Designing a minibinder against an ArsR family regulator

The target is an ArsR family transcriptional regulator from Alphaproteobacteria, or possibly one domain of it: MSHPRADTSSVASVFAALGDPTRLALLSRLADGPAQSVVELTRGTGLTRQGISKHLAVLEEAGVVSSARVGRESRFAIQPAGLAEASRYLERASRQWDEAAARLRALVED

The starting binder has 75 residues: SIMELLIALVFLAAFFEDGLELLEELEKQIKKMKKKGKGTRKERKEYVNDKIEEQKKKGEKKAEKIVEKLKKEND

In silico complex, binder last:
Amino acid sequence: MSHPRADTSSVASVFAALGDPTRLALLSRLADGPAQSVVELTRGTGLTRQGISKHLAVLEEAGVVSSARVGRESRFAIQPAGLAEASRYLERASRQWDEAAARLRALVED
Amino acid sequence: SIMELLIALVFLAAFFEDGLELLEELEKQIKKMKKKGKGTRKERKEYVNDKIEEQKKKGEKKAEKIVEKLKKEND
Repeated sequence: MSHPRADTSSVASVFAALGDPTRLALLSRLADGPAQSVVELTRGTGLTRQGISKHLAVLEEAGVVSSARVGRESRFAIQPAGLAEASRYLERASRQWDEAAARLRALVED
Repeated sequence: SIMELLIALVFLAAFFEDGLELLEELEKQIKKMKKKGKGTRKERKEYVNDKIEEQKKKGEKKAEKIVEKLKKEND
């Protein structure tokens, strides 16, 4: 059984990808800086390169980061389009919440 | 900052996804109570407020845990 939110399937993968503190920390390190390799992103984390690579793959599949090959290594950077789509979804949800809350408030005061 | 934005997105997504469903269910419950003459206006208002505050606390607690882990990893 599914809960069809037909216009939210790709956005759901973005929020799932963001729901992990390690992945959020990786995004923080990629913010406002140059593209970085797995080796660079692994430093100071206490995780293995394999672990960091798996987290980056989740972020890339969700469209939040992109990678490009530079010499022998892949370098990763923030992909703003994925975050913008999630932001637009939240704006719609906020309006829906405001409307539902207003109806409920009126109903209880009636 | 981008980090604050990311944390807000995670919190809001979890809060709004479950929160909208909660509001719809509360609307159904309040309509049922009014149709059957159950509960005073004050009792219905308190019931709704308690449920909404419960949802807010759940979302805030989740966001706090994520923020604490991020500060620990980024220091």

The site combines the target's N-terminal helical region, around Phe15, Pro21 and Leu24, with a largely hydrophobic helical stretch from Leu83 to Val108, followed by the acidic Glu109 and Asp110. All structures and binding outcomes here are computed predictions, and none comes from an experiment. Each variant is built on and compared with the working design, meaning the best one so far.

1. R41E reverses a charge in the binder's second helix. The starting design cannot be placed reliably on the target, so Arg41 has no contacts to describe. Predicted affinity rises, and this becomes the working design. The binder now has a defined pose, with Glu41 against target Glu109. Like charges should repel, so that contact does not explain the gain.

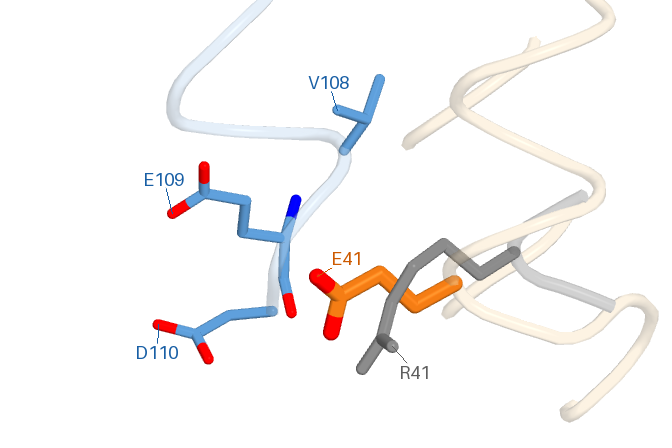
R41E near target Val108, Glu109 and Asp110, with the old side chain gray, the new one orange and target residues blue. Dashes in these pictures mark polar contacts in a single prediction; the text follows the consensus of the predictions, so the two can differ.

2. K31R exchanges basic residues in the first helix, where Lys31 rests on target Leu107. The modelled interaction is about as strong as before, and the substitution is left out. Arginine keeps the contact, suggesting that either long side chain serves, although binder Glu73 loses its packing against target Pro21.

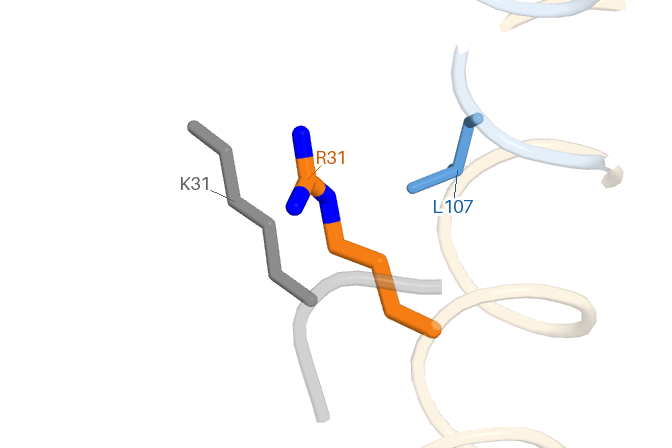
K31R beside target Leu107.

3. F15Y and L23I alter two first-helix residues that touch target Trp97, with Leu23 also reaching target Ala100 and Ala101. Predicted affinity falls, so neither is kept. The model can no longer place the binder with confidence. The added hydroxyl or the β-branched isoleucine may fit poorly around the tryptophan, but their effects cannot be separated.

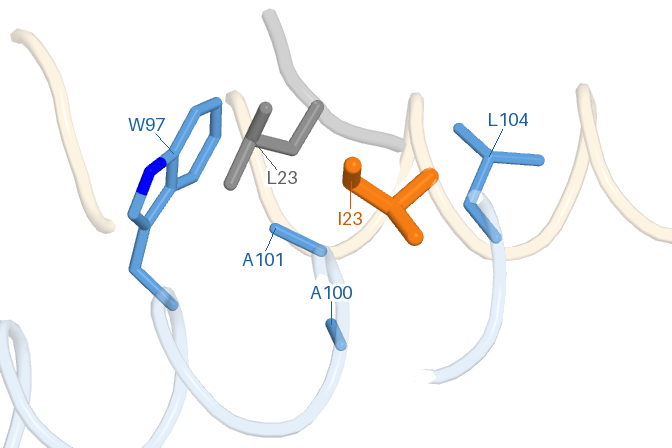
L23I with target Trp97, Ala100, Ala101 and Leu104.

4. I30S puts a small polar residue in the first helix, where Ile30 lies against target Leu107 and Val108. It is expected to reduce affinity and is discarded. No reliable pose remains, probably because serine cannot cover those two hydrophobic side chains.

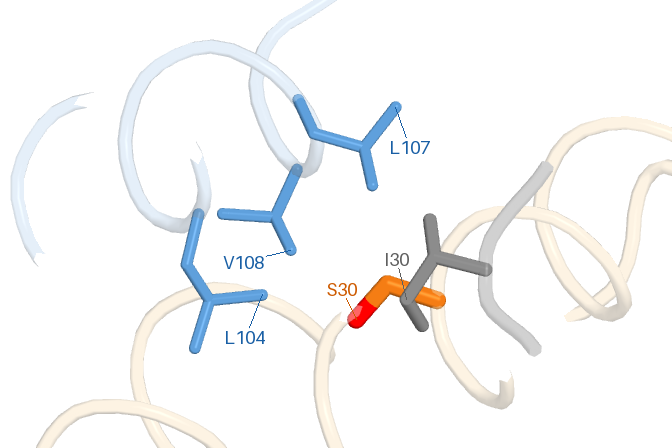
I30S with target Leu104, Leu107 and Val108.

5. R44E reverses another second-helix charge. Arg44 leans on target Val108 and hydrogen bonds to its backbone. The modelled interaction gets weaker, and arginine stays. The binder's placement becomes uncertain, plausibly because glutamate cannot donate that hydrogen bond and brings more negative charge toward the target's acidic tail.

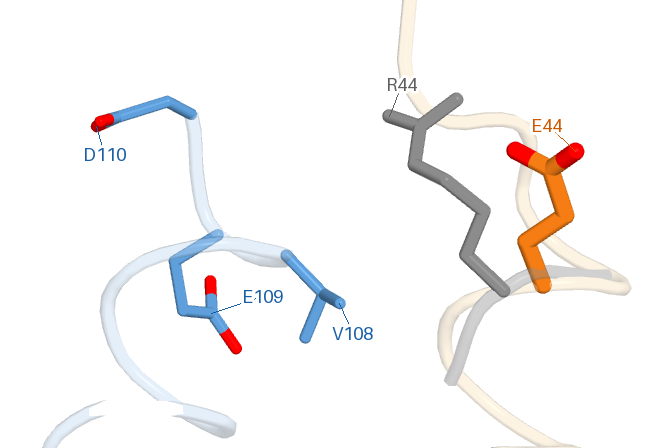
R44E near target Val108, Glu109 and Asp110.

6. L9I changes the branching of a first-helix residue that contacts target Leu83 and Ser87. Predicted affinity holds about level, and the working design keeps leucine. Ile9 meets target Phe15 and Leu90 instead, while binder Leu5 loses target Leu83. One set of contacts seems to replace another of similar worth.

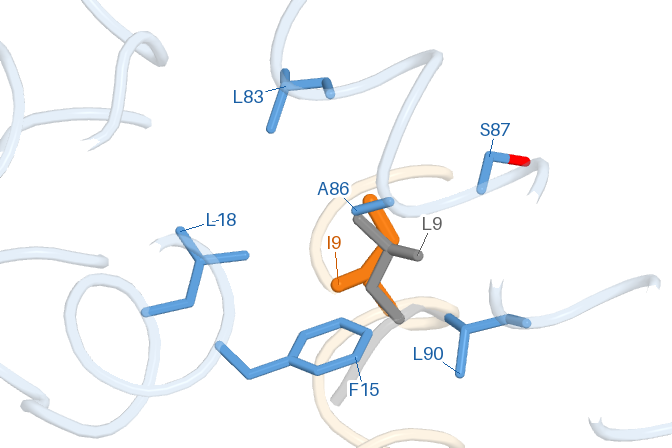
L9I among target Phe15, Leu18, Leu83, Ala86, Ser87 and Leu90.

7. L12K introduces a charge in the first helix, where Leu12 sits against target Leu90. Predicted affinity rises sharply, and the substitution is carried forward. Lys12 only grazes Leu90, but binder Val10 gains target Leu18 and Leu24, and binder Ala13 gains Leu90. Binder Leu5 loses target Leu83. Lysine's preference for solvent may let the helix settle with its neighbouring hydrophobic residues closer to the target.

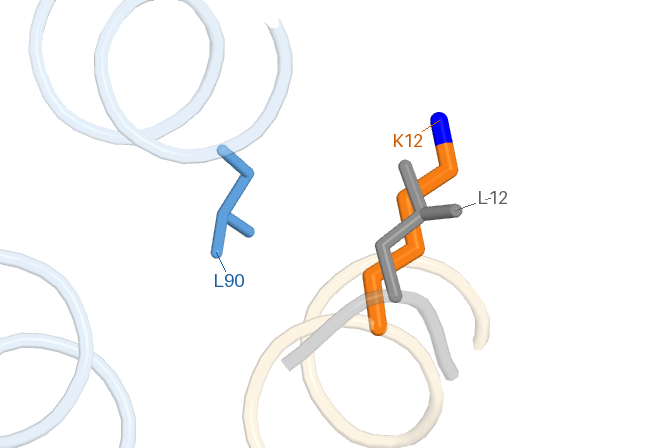
L12K beside target Leu90.

8. E27D and E41A change one residue in each helix. Glu27 forms a salt bridge with target Arg103 and touches target Leu107. Glu41 lies by the target's acidic tail, touching Glu109 and hydrogen bonding to the Asp110 backbone. The modelled interaction gets much weaker, and both are dropped. No dependable pose emerges. Aspartate may be too short for the salt bridge, and alanine has no side chain group for hydrogen bonding, so either could be responsible.

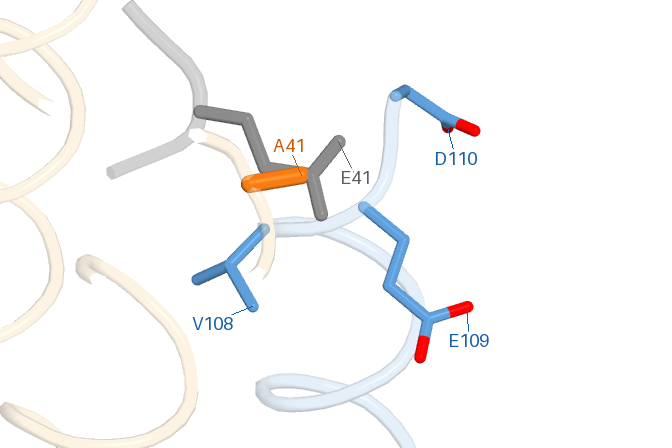
E41A near target Val108, Glu109 and Asp110.

9. L20F enlarges a first-helix residue that contacts target Ala93, Gln96 and Trp97. Predicted affinity is essentially unchanged, so leucine remains. Phe20 has the same partners, suggesting there is room for a ring but little benefit. Binder Leu5 and Lys12 gain packing with target Leu83 and Leu90, while binder Ile66 and Leu70 lose target Asp20 and Pro21, respectively.

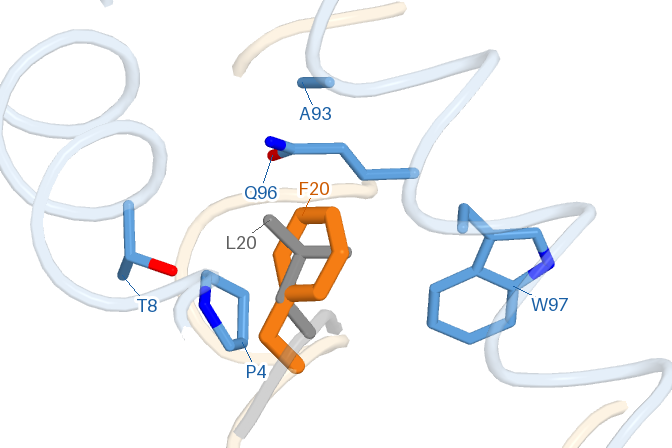
L20F with target Pro4, Thr8, Ala93, Gln96 and Trp97.

10. K34Y replaces a first-helix lysine that touches target Leu107 and hydrogen bonds to the target backbone at Leu107 and Glu109. This is expected to reduce affinity greatly and is rejected. Tyr34 keeps the Leu107 bond and meets target Val108, but the Glu109 bond disappears. The pose shifts, and despite new contacts near the binder's N-terminus, binder Leu6, Val10 and Ala13 lose target Leu24, Leu18 and Leu90, respectively. Lysine's ability to bridge backbone carbonyls may help keep the whole helix aligned.

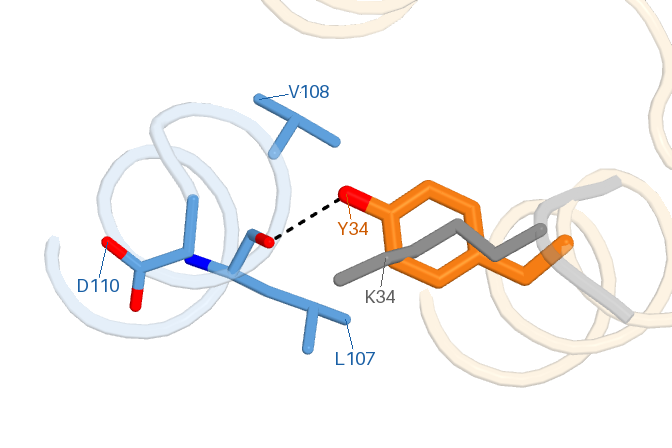
K34Y with target Leu107, Val108 and Asp110, the old binder laid onto the new pose.

11. E17D and I30V shorten two first-helix residues. Glu17 touches target Phe15, and Ile30 touches target Leu107 and Val108. Predicted affinity falls steeply, and neither is adopted. Asp17 has no consistent partner, whereas Val30 keeps its partners and adds target Leu104. Binder Leu6 and Val10 lose packing in the target's Leu18 and Leu24 patch, though other contacts form. This pattern casts suspicion on E17D without isolating it.

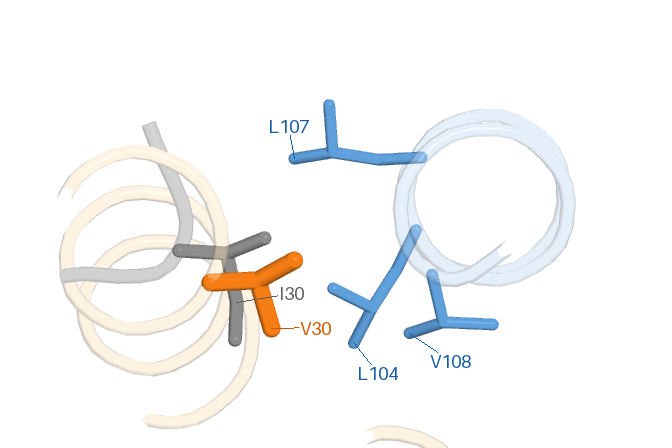
I30V with target Leu104, Leu107 and Val108.

12. E73A trims a residue late in the second helix that just brushes target Pro21 and Thr22. The modelled interaction weakens, so glutamate stays. Ala73 makes no lasting contact, and packing against target Leu90 passes from binder Ala13 to Lys12. These small changes offer no clear explanation.

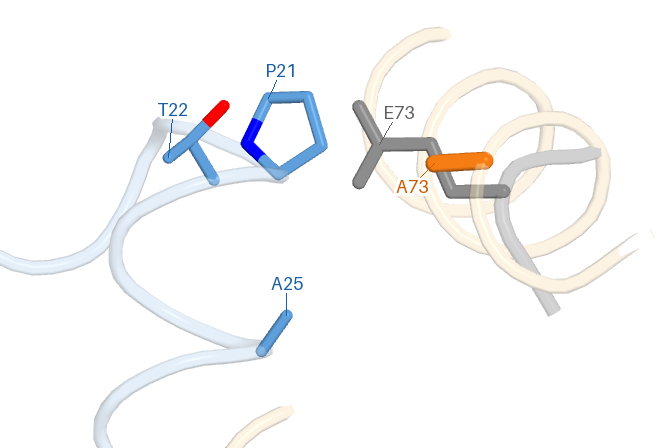
E73A near target Pro21, Thr22 and Ala25.

13. M3I and L5Y lie at the start of the first helix. Met3 contacts target Ser28, while Leu5 has no regular partner. Together they are expected to enhance affinity, and both join the working design. Ile3 lightly touches target Leu24 and Ser28, and Tyr5 skims target Leu83, Ala84 and Ser87. Binder Leu6 gains Leu83, and binder Lys12 replaces Ala13 against target Leu90. The helix end may sit better, though neither substitution can be credited alone.

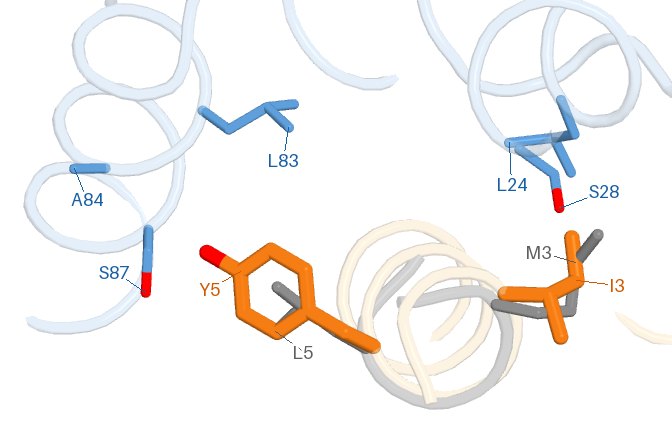
M3I and L5Y with target Leu24, Ser28, Leu83, Ala84 and Ser87.

14. E73A recurs on the updated working design, where Glu73 makes only glancing contact with target Ala25. Predicted affinity falls again, and the variant is set aside. Ala73 finds no stable partner, and binder Leu70 loses target Pro21. The repeat suggests that glutamate contributes indirectly, perhaps through its charge.

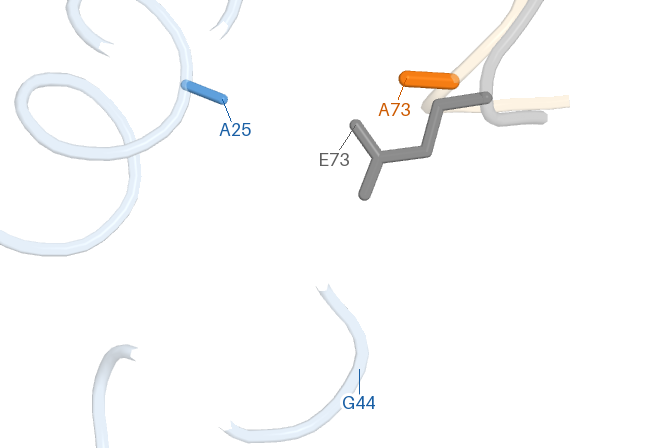
E73A near target Ala25 and Gly44.

15. E25K reverses a first-helix charge with no persistent target contact, and L70A shrinks a second-helix residue resting on target Pro21, Leu24 and Ala25. The modelled interaction stays about the same, and the pair is not retained. Lys25 also lacks a partner, while Ala70 reaches the same patch, which apparently does not demand bulk. Binder Tyr5 gains a hydrogen bond to target Ser87, binder Leu20 meets target Ala93, and binder Glu27 regains its salt bridge to target Arg103, possibly offsetting some loss.

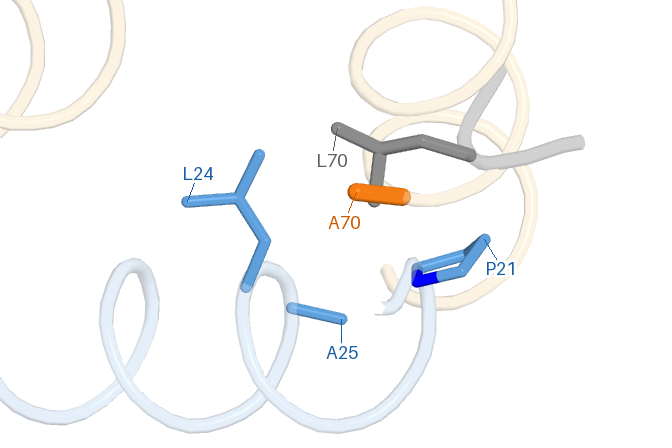
L70A with target Pro21, Leu24 and Ala25.

16. I7V and E27S shorten two first-helix residues. Ile7 has no sustained target contact, and Glu27 lies against target Leu107. Predicted affinity falls a long way, and neither is kept. Val7 still has no partner, and Ser27 scarcely reaches target Leu104 and Leu107. Binder Ala14 and Ile66 lose target Phe15, and binder Phe16 loses target Val11. Losing the long glutamate is the likelier cause, but I7V could affect the binder's own packing.

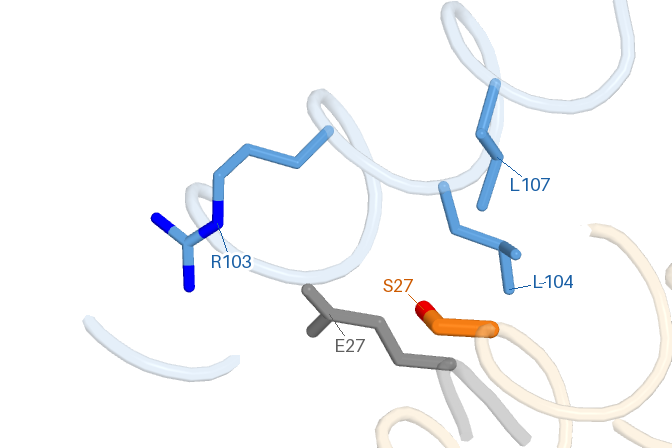
E27S with target Arg103, Leu104 and Leu107.

The best design is variant 13, which carries M3I, L5Y, L12K and R41E. It has a confidently modelled interface and much higher predicted affinity than the start: SIIEYLIALVFKAAFFEDGLELLEELEKQIKKMKKKGKGTEKERKEYVNDKIEEQKKKGEKKAEKIVEKLKKEND

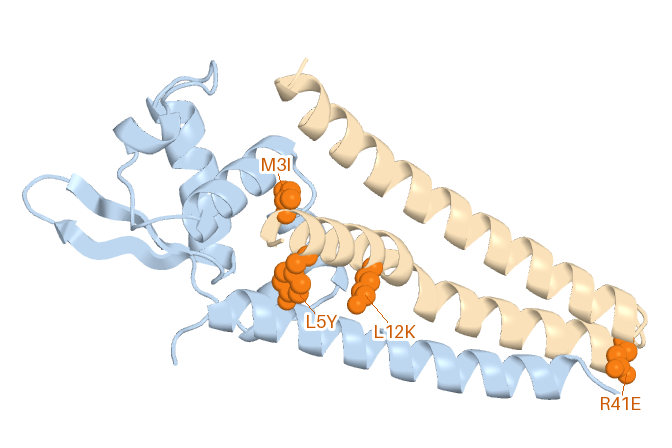
The final complex, with the target pale blue, the binder pale orange and side chains that differ from the start as orange spheres.

The predictions favor a long, mostly hydrophobic face on the binder's first helix. Binder Leu6, Leu9, Val10, Ala13 and Ala14 cover the target surface around Phe15, Leu18, Leu24, Leu83 and Leu90. Binder Phe15, Phe16, Leu20 and Leu23 surround target Trp97, while binder Leu26 and Ile30 meet target Leu104, Leu107 and Val108. The second helix adds Val48, Ile52, Ile66 and Leu70. At the target's tail, the models favor long hydrogen bond donors, binder Lys34 and Arg44.

Around that core, the predictions prefer lysine to leucine at binder position 12, the Ile3 and Tyr5 pair, and glutamate at 41 and 73, for reasons the contacts leave unclear. Positions 9, 20, 31 and probably 70 tolerate the substitutions tried. The models disfavor serine at 30, tyrosine at 34 and glutamate at 44. Shortening Glu17 or Glu27, or reshaping binder Phe15 and Leu23, also looks risky, although that evidence comes only from paired substitutions.